# Tuning an antibody Fv against a 2Fe-2S ferredoxin-type protein

The starting design is an antibody Fv that sits over a helix and neighbouring loops of its target, a 2Fe-2S ferredoxin-type domain-containing protein from Bdellovibrionota.

Target: MPSVSISLNPDKPEEIQELEVELNQTIFDECEQKGIKLPHGCLAGSCGSCRIEVIEGSELLKPPSLIEQNTIDALKEEMIERYGEEFITGKEIRLSCRTRLINDGNVSFRPIK

Starting design: VH: QVQLVQSGAEVKKPGSSVKVSCKASGGSINEDLISWVRQAPGQGLEWMGWIIPFIRKTNYAQKFQGRVIITADESSNTAYMELNSLKSEDTAVYYCAKLRDDNGYDPDDPVGDVLDIWGQGTMVTVSS VL: DIVLTQTPLSLPVSLGDQASISCRSSQSLLYKGGYNYLHWYLQKPGQSPKLLIYKASNRYSGVPDRFSGSGSGTDFTLKISRVEAEDLGVYFCSQVLKSLRATFGAGTKLELK

This is the structural model for those sequences.
Amino acid sequence: MPSVSISLNPDKPEEIQELEVELNQTIFDECEQKGIKLPHGCLAGSCGSCRIEVIEGSELLKPPSLIEQNTIDALKEEMIERYGEEFITGKEIRLSCRTRLINDGNVSFRPIK
Amino acid sequence: QVQLVQSGAEVKKPGSSVKVSCKASGGSINEDLISWVRQAPGQGLEWMGWIIPFIRKTNYAQKFQGRVIITADESSNTAYMELNSLKSEDTAVYYCAKLRDDNGYDPDDPVGDVLDIWGQGTMVTVSS
Amino acid sequence: DIVLTQTPLSLPVSLGDQASISCRSSQSLLYKGGYNYLHWYLQKPGQSPKLLIYKASNRYSGVPDRFSGSGSGTDFTLKISRVEAEDLGVYFCSQVLKSLRATFGAGTKLELK
């Protein structure tokens, strides 16, 4: 069964919520529909505020489109400027409002503010 | 089904500006990218810049930096390209083209991340 | 910027001939998802470019099966198995990657002998 594992509390990373999800739906929409609040953008529908770190299961996700990847790269530059390069080193950044689980399995992630 | 219809041909004097419109029908431009490409008579295709309307982000080719302004109006579903300080070498057909965002489409349909829909082109002639 | 080099620049044919056009990229166009981001367009006089082949080998909707694309990495080929009069015009290869900055080959004019 496709599922996600979510670390919502940065102070308690071991506290995981698990959620069964439908394939080919965005992670954001599946979480919202099932009562899990993720950070999200302004009224203009900006994807930048819906950023997540993928911890495991990246291969189960639809690869980023060129537009999503361009946006991710810009967010990484902003985060490096604000928090330093070490903050994003080794992290896989995606946009939950654009990211779809397309293969059966579990993806684990946590939101980034 | 999506169509891009551009504004009509223009004749301009050197030093003036031109603003070409690109109106979409059959779909919204807000979640896609609109790219502008020109072609001088008998020449190849030259990319000028793009806009992603929903995040209000633009990028311009270095050659046109400072002279080109690309905008979009969500309410009229129209993108615009303005080229300032026109020179005779700016005489060209100007195209808008849409790059579809693959992320919102059927995963069994691989058409995305490619400029698949082009406007009909707008001839801009710069002569004194 | 990624440079695309097309050969030949002019290709005289007779109707019914097989035609083959080459495009070489200055960098690999193999990208996330295992796709090669190389596309082929046909431009007839007075018309905008029309997409023929996307991501190296996929025919766009309405494109006859006499058109085929192949190649990987830096070397790509467009073939027309039997040239028809409607196939005459200028063929361009093109790439777009995560910068979203398009580049184009110089074009190959397919024309009657």

Numbering runs sequentially along each chain. Target Leu66 rests against light-chain Tyr31, Tyr37, Val96 and Leu100, while target Ile67 lies among mostly heavy-chain hydrophobic residues. From CDR-H3, heavy-chain Asp101, Asp102, Asn103 and Asp113 add polar contacts. All structures and effects described here are model predictions, untested by experiment.

## 1. Heavy-chain D102M and N103R

What do these neighbouring CDR-H3 swaps do? Computed binding goes down sharply. Asp102 forms a salt bridge with target Lys62, and Asn103 a backbone hydrogen bond with target Arg100, whereas the variant cannot be placed reliably. Added positive charge may suit this basic patch poorly.

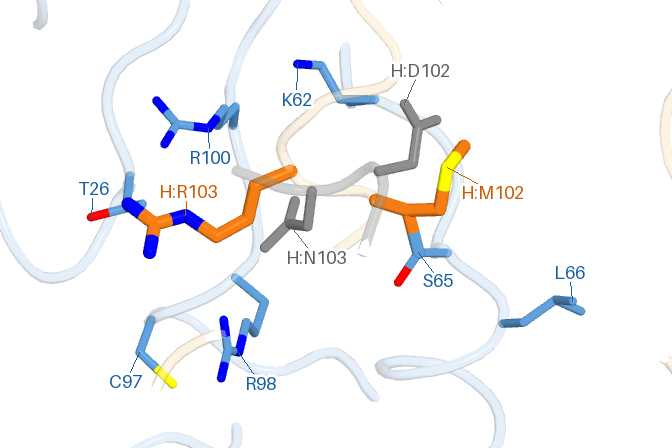
Heavy-chain N103R and D102M near target Lys62, Arg98 and Arg100, with old side chains gray, new ones orange and target residues blue. In every panel, a dashed line is a polar contact in that particular model; the description keeps to bonds found in a majority of the models.

## 2. Heavy-chain D32L, D102I, N103S and G104K

How does this broader set fare? It is predicted to bind far worse. In the incumbent, Asp32 and Gly104 only graze the target, while Asp102 and Asn103 engage its basic patch. The variant has no dependable placement; losing acids while gaining a lysine plausibly contributes.

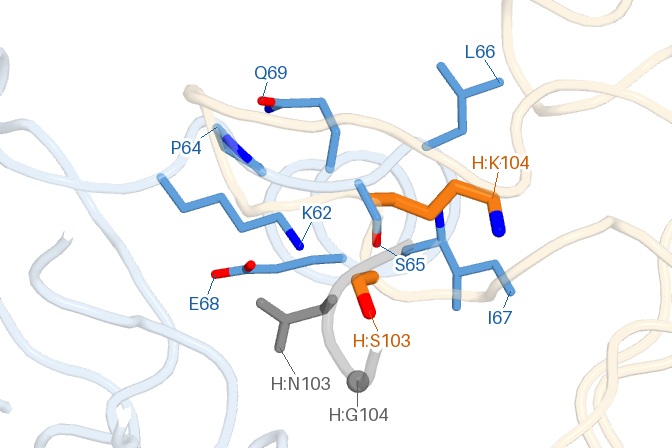
Heavy-chain N103S and G104K, laid onto the earlier pose, near target Lys62, Pro64 and Ser65.

## 3. Heavy-chain D113V and light-chain Y31L

What if both positions become aliphatic? Computed binding falls steeply. Both original residues touch target Leu66, and heavy-chain Asp113 hydrogen-bonds to its backbone, which a valine side chain cannot do. That may explain the variant's uncertain docking, though neither swap is isolated.

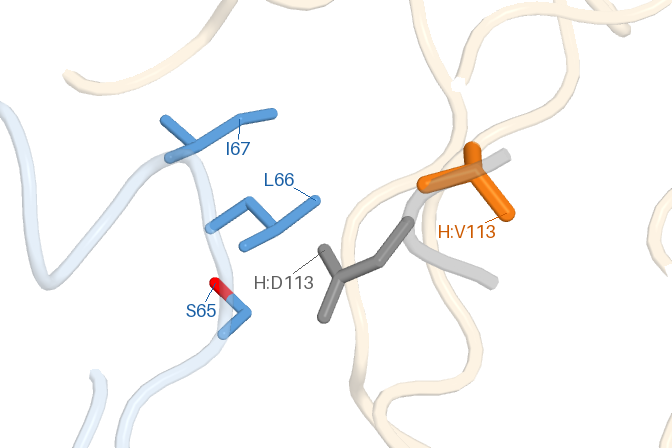
Heavy-chain D113V beside target Ser65, Leu66 and Ile67.

## 4. Light-chain V96E

What does an acid do here in CDR-L3? Computed binding goes up, and this variant becomes the incumbent. Valine lies against target Leu66, which glutamate only brushes.

Elsewhere, hydrogen bonds involving backbone atoms link heavy-chain Gly104 to target Lys62 and light-chain Tyr31 to target Pro64, and light-chain Lys32 meets target Pro63. Some contacts with target Ile67, Asn70 and Arg98 lapse. The benefit seems to come from the interface resettling, since glutamate itself adds little contact.

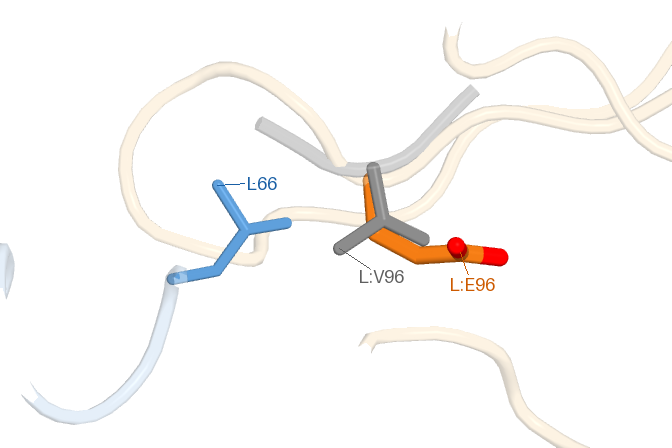
Light-chain V96E beside target Leu66.

## 5. Heavy-chain F54I and light-chain S99D

How does the new incumbent take a swap in each chain? The variant is predicted to bind better, so both are kept. Heavy-chain residue 54 moves from target Ser46 to Ala44, and heavy-chain Lys57 gains a hydrogen bond to target Asn70. Light-chain residue 99, previously unengaged, now puts a like charge near target Asp73. That looks unhelpful, so the smaller isoleucine may be responsible, but the swaps are not separated.

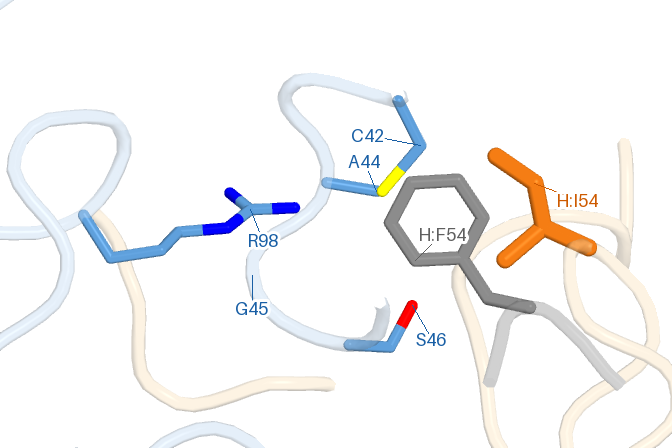
Heavy-chain F54I near target Cys42, Ala44 and Ser46.

## 6. Heavy-chain I52L, R56G, G104T and Y105D

What follows from changing CDR-H2 and CDR-H3 together? Computed binding rises, and all four swaps enter the incumbent. Leu52 settles against target Ile67, which isoleucine only skims. Residue 104 moves its backbone hydrogen bond from target Lys62 to Arg100, Asp105 keeps tyrosine's contact with target Asn24, and residue 56 stays unengaged. Closer packing and a more negative charge near a basic patch could both help.

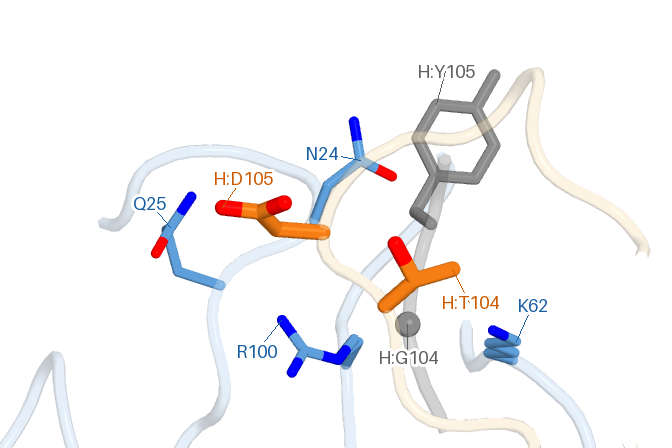
Heavy-chain Y105D and G104T near target Asn24, Lys62 and Arg100.

## 7. Heavy-chain N30S

Does a smaller polar residue matter here in CDR-H1? Computed binding is essentially unchanged, and the incumbent stays. Neither asparagine nor serine makes lasting contact with the target, which probably explains the indifference.

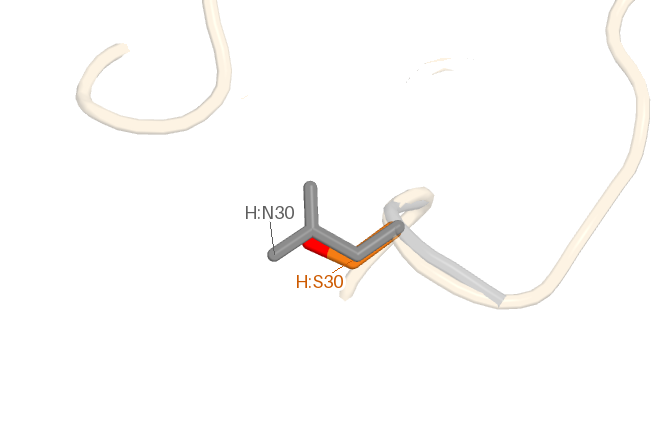
Heavy-chain N30S, with no target residue close enough to draw.

## 8. Heavy-chain D32E

What does lengthening this acid by one carbon do? The variant is predicted to bind much worse. Aspartate hardly reaches target Ile67 and glutamate has no steady partner, so direct contacts explain little. Nearby, however, heavy-chain Glu31 loses its salt bridge to target Arg98, and heavy-chain Leu52 leaves target Ile67. Asp32 may help position its neighbours.

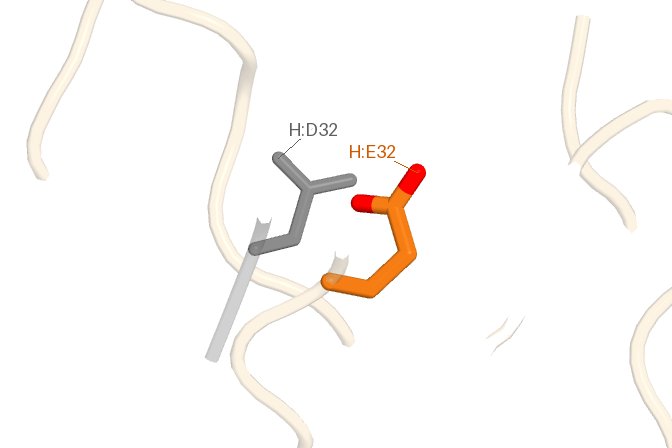
Heavy-chain D32E, with the old binder laid onto the new pose and no target residue within drawing range.

## 9. Heavy-chain D113Q

Can an amide stand in for this acid? Computed binding drops a long way. Asp113 fits against target Ser65 and Leu66 and hydrogen-bonds to the latter's backbone; with glutamine, no trustworthy complex emerges. A short carboxylate suits the exposed backbone NH groups at the start of a helix, which may be its role here.

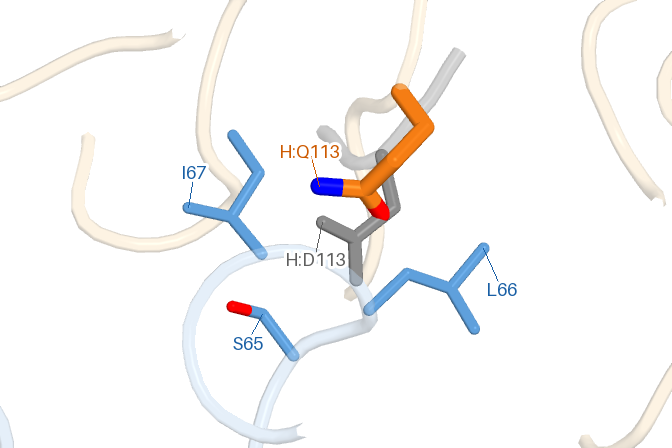
Heavy-chain D113Q beside target Ser65, Leu66 and Ile67.

## 10. Heavy-chain D105H and light-chain L97F

How do rings fare at these positions? Computed binding goes down. Heavy-chain Asp105 rests on target Asn24, whereas histidine only grazes it and target Arg100. Light-chain residue 97 scarcely meets target Leu66 in either form. The heavy-chain swap looks the likelier cause, though it is not tested alone.

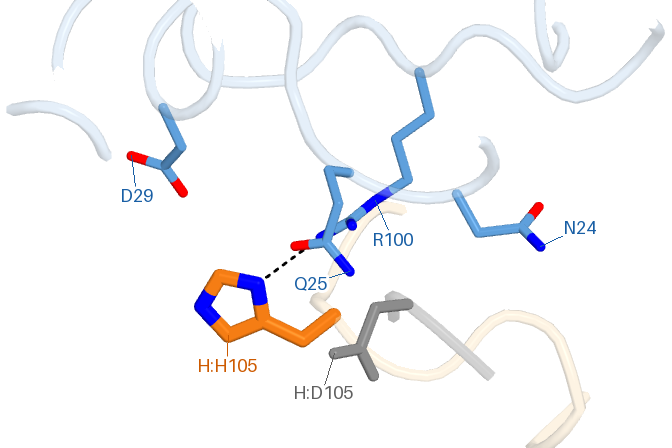
Heavy-chain D105H near target Asn24, Gln25 and Arg100.

## 11. Heavy-chain L33R and N103H

What comes of pairing these swaps? The variant is predicted to bind far worse. Residue 33 trades a faint contact with target Ile67 for a hydrogen bond to target Thr71, and residue 103 switches its hydrogen bond from target Arg100 to Arg98. The Fv shifts, parting heavy-chain Glu31, Trp50 and Leu52 from target Arg98, Asn70 and Ile67, respectively. The new bonds apparently cannot repay those losses.

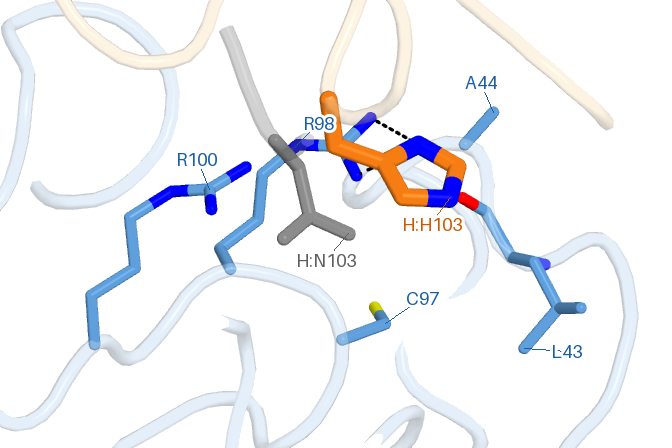
Heavy-chain N103H near target Arg98 and Arg100, with the old binder laid onto the new pose.

## 12. Heavy-chain E31V, D32E and K57H, with light-chain G33Y

What happens with swaps spread over three loops? Computed binding goes down markedly. Heavy-chain Val31 still touches target Ala44 but cannot form the salt bridge with target Arg98, and heavy-chain His57 loses the hydrogen bond to target Asn70. Light-chain Tyr33 gains packing against target Pro63 and Pro64 as its neighbours lose contacts. Since D32E is very costly alone, the other swaps cannot be judged individually.

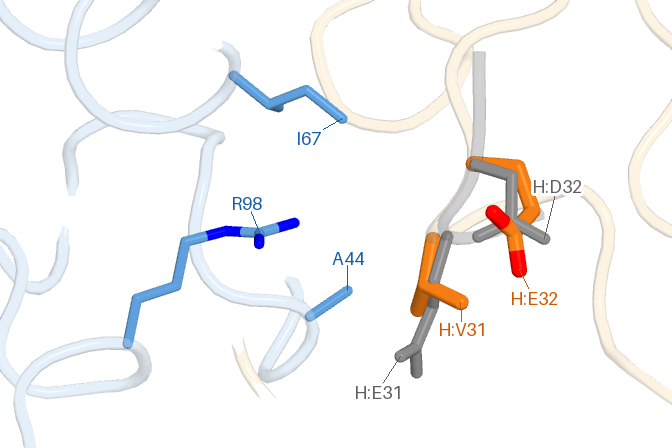
Heavy-chain E31V and D32E near target Ala44, Ile67 and Arg98.

## 13. Heavy-chain D101F

Does an aromatic residue suit this CDR-H3 position? The prediction is far worse binding. Asp101 hydrogen-bonds to target Ser65, leans on target Ile67 and pairs with target Arg98. Phenylalanine adds bulk and can make neither polar interaction, probably why the variant finds no convincing fit.

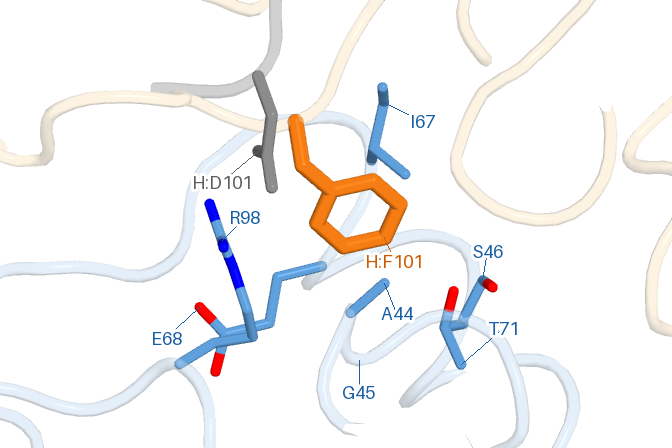
Heavy-chain D101F near target Ala44, Ile67 and Arg98.

## 14. Light-chain D99Y

What if tyrosine replaces this CDR-L3 acid? Computed binding holds about level, and the swap is not kept. Tyrosine removes the like charge beside target Asp73, lies against that residue and hydrogen-bonds to target Glu77. Losses elsewhere, including the bond from heavy-chain Lys57 to target Asn70, may cancel those gains.

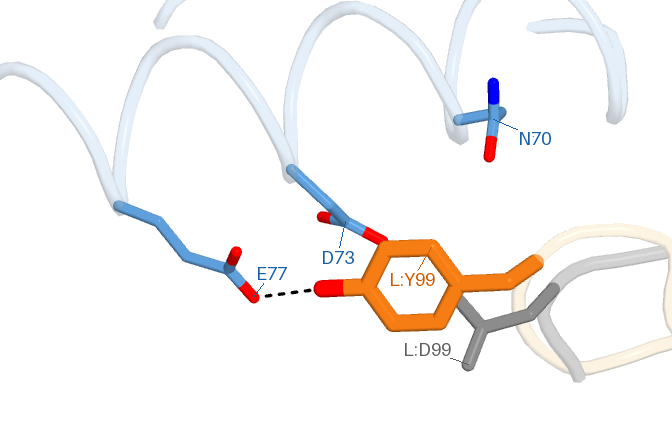
Light-chain D99Y near target Asn70, Asp73 and Glu77.

## 15. Heavy-chain D102S

How does this position respond when changed alone? The variant is predicted to bind about as well as the incumbent, which stays. Serine gives up the salt bridge to target Lys62 and only brushes target Ser65. The bridge therefore seems dispensable here, and its loss alone is unlikely to explain variants 1 and 2.

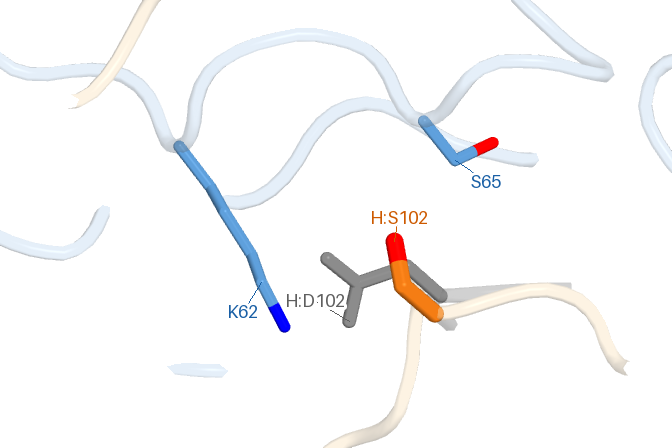
Heavy-chain D102S beside target Lys62 and Ser65.

## 16. Heavy-chain I54F, D102E and N103L, with light-chain D99L

What if phenylalanine returns alongside three other swaps? Computed binding falls heavily. In the heavy chain, residue 54 moves from target Ala44 to Cys47, Glu102 keeps the bridge to target Lys62, and Leu103 loses asparagine's hold on target Arg98 and Arg100. Light-chain Leu99 sheds the like charge but hardly reaches target Asn70. N103L and I54F are plausible causes, though neither is isolated.

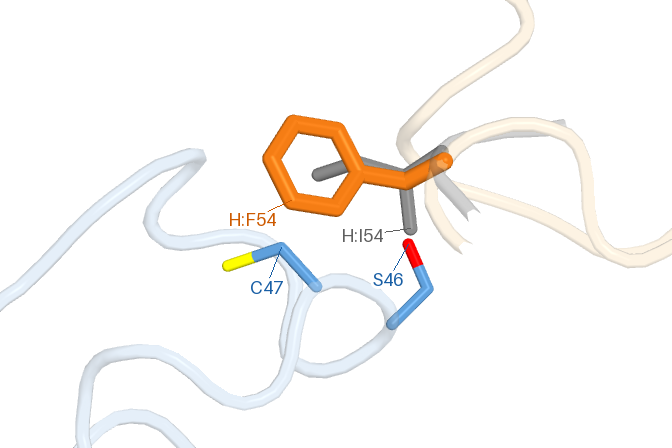
Heavy-chain I54F near target Ser46 and Cys47, with the old binder laid onto the new pose.

## 17. Heavy-chain D101T and light-chain L100E

What if one chain loses an acid and the other gains one? The variant is predicted to bind much worse, and its placement is uncertain. Threonine cannot reproduce the salt bridge to target Arg98, while glutamate puts charge where leucine nestles among target Leu66, Ile67 and Asn70. Either change might suffice.

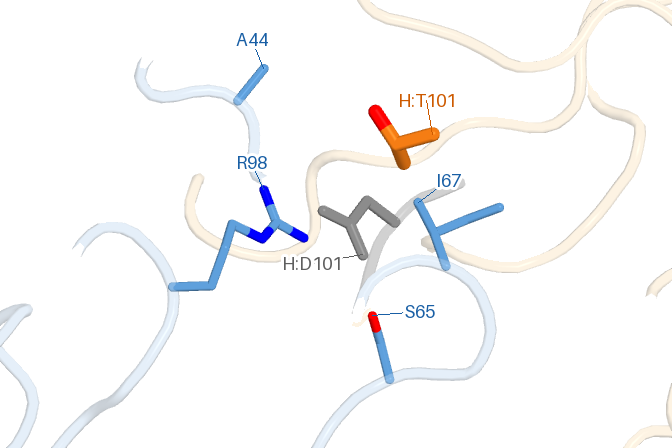
Heavy-chain D101T near target Ser65, Ile67 and Arg98.

## The resulting design and what the target wants

Variant 6 is the best overall and is predicted to bind far better than the start, with a confidently modelled interface. It carries heavy-chain I52L, F54I, R56G, G104T and Y105D, plus light-chain V96E and S99D.

Final design: VH: QVQLVQSGAEVKKPGSSVKVSCKASGGSINEDLISWVRQAPGQGLEWMGWILPIIGKTNYAQKFQGRVIITADESSNTAYMELNSLKSEDTAVYYCAKLRDDNTDDPDDPVGDVLDIWGQGTMVTVSS VL: DIVLTQTPLSLPVSLGDQASISCRSSQSLLYKGGYNYLHWYLQKPGQSPKLLIYKASNRYSGVPDRFSGSGSGTDFTLKISRVEAEDLGVYFCSQELKDLRATFGAGTKLELK

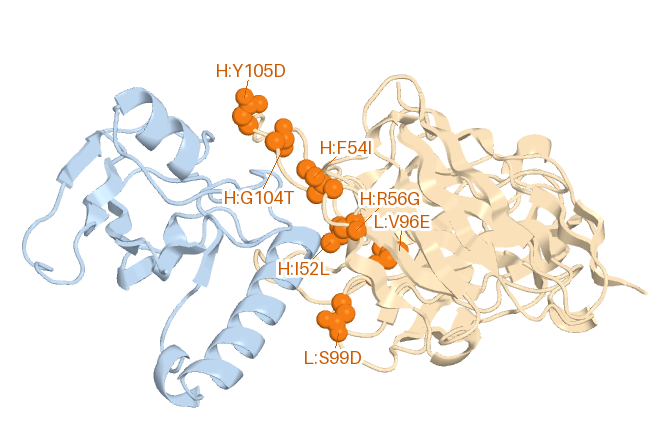
The whole final complex, with the target pale blue, the binder pale orange and side chains that differ from the start as orange spheres.

The predictions favor aromatic and aliphatic cover for the target helix: light-chain Tyr31, Tyr37 and Leu100 around target Leu66, and heavy-chain Leu52 and Leu99 on target Ile67. Beside it, heavy-chain Ile54 and Ile55 meet the target loop from Ala44 to Cys47.

Single swaps most clearly support aspartate at heavy-chain positions 101, 113 and 32, the first two for polar contacts and the last perhaps for loop shape. They also favor light-chain Glu96 over valine. Heavy-chain Glu31 and Asn103 appear to suit the target's Arg98 and Arg100 patch, although they change only in combinations. Heavy-chain positions 30 and 102 tolerate serine, and light-chain position 99 tolerates tyrosine.

The predictions weigh against adding positive charge opposite the basic patch, putting charge at heavy-chain Leu33 or light-chain Leu100, and replacing the key aspartates, even with similar residues.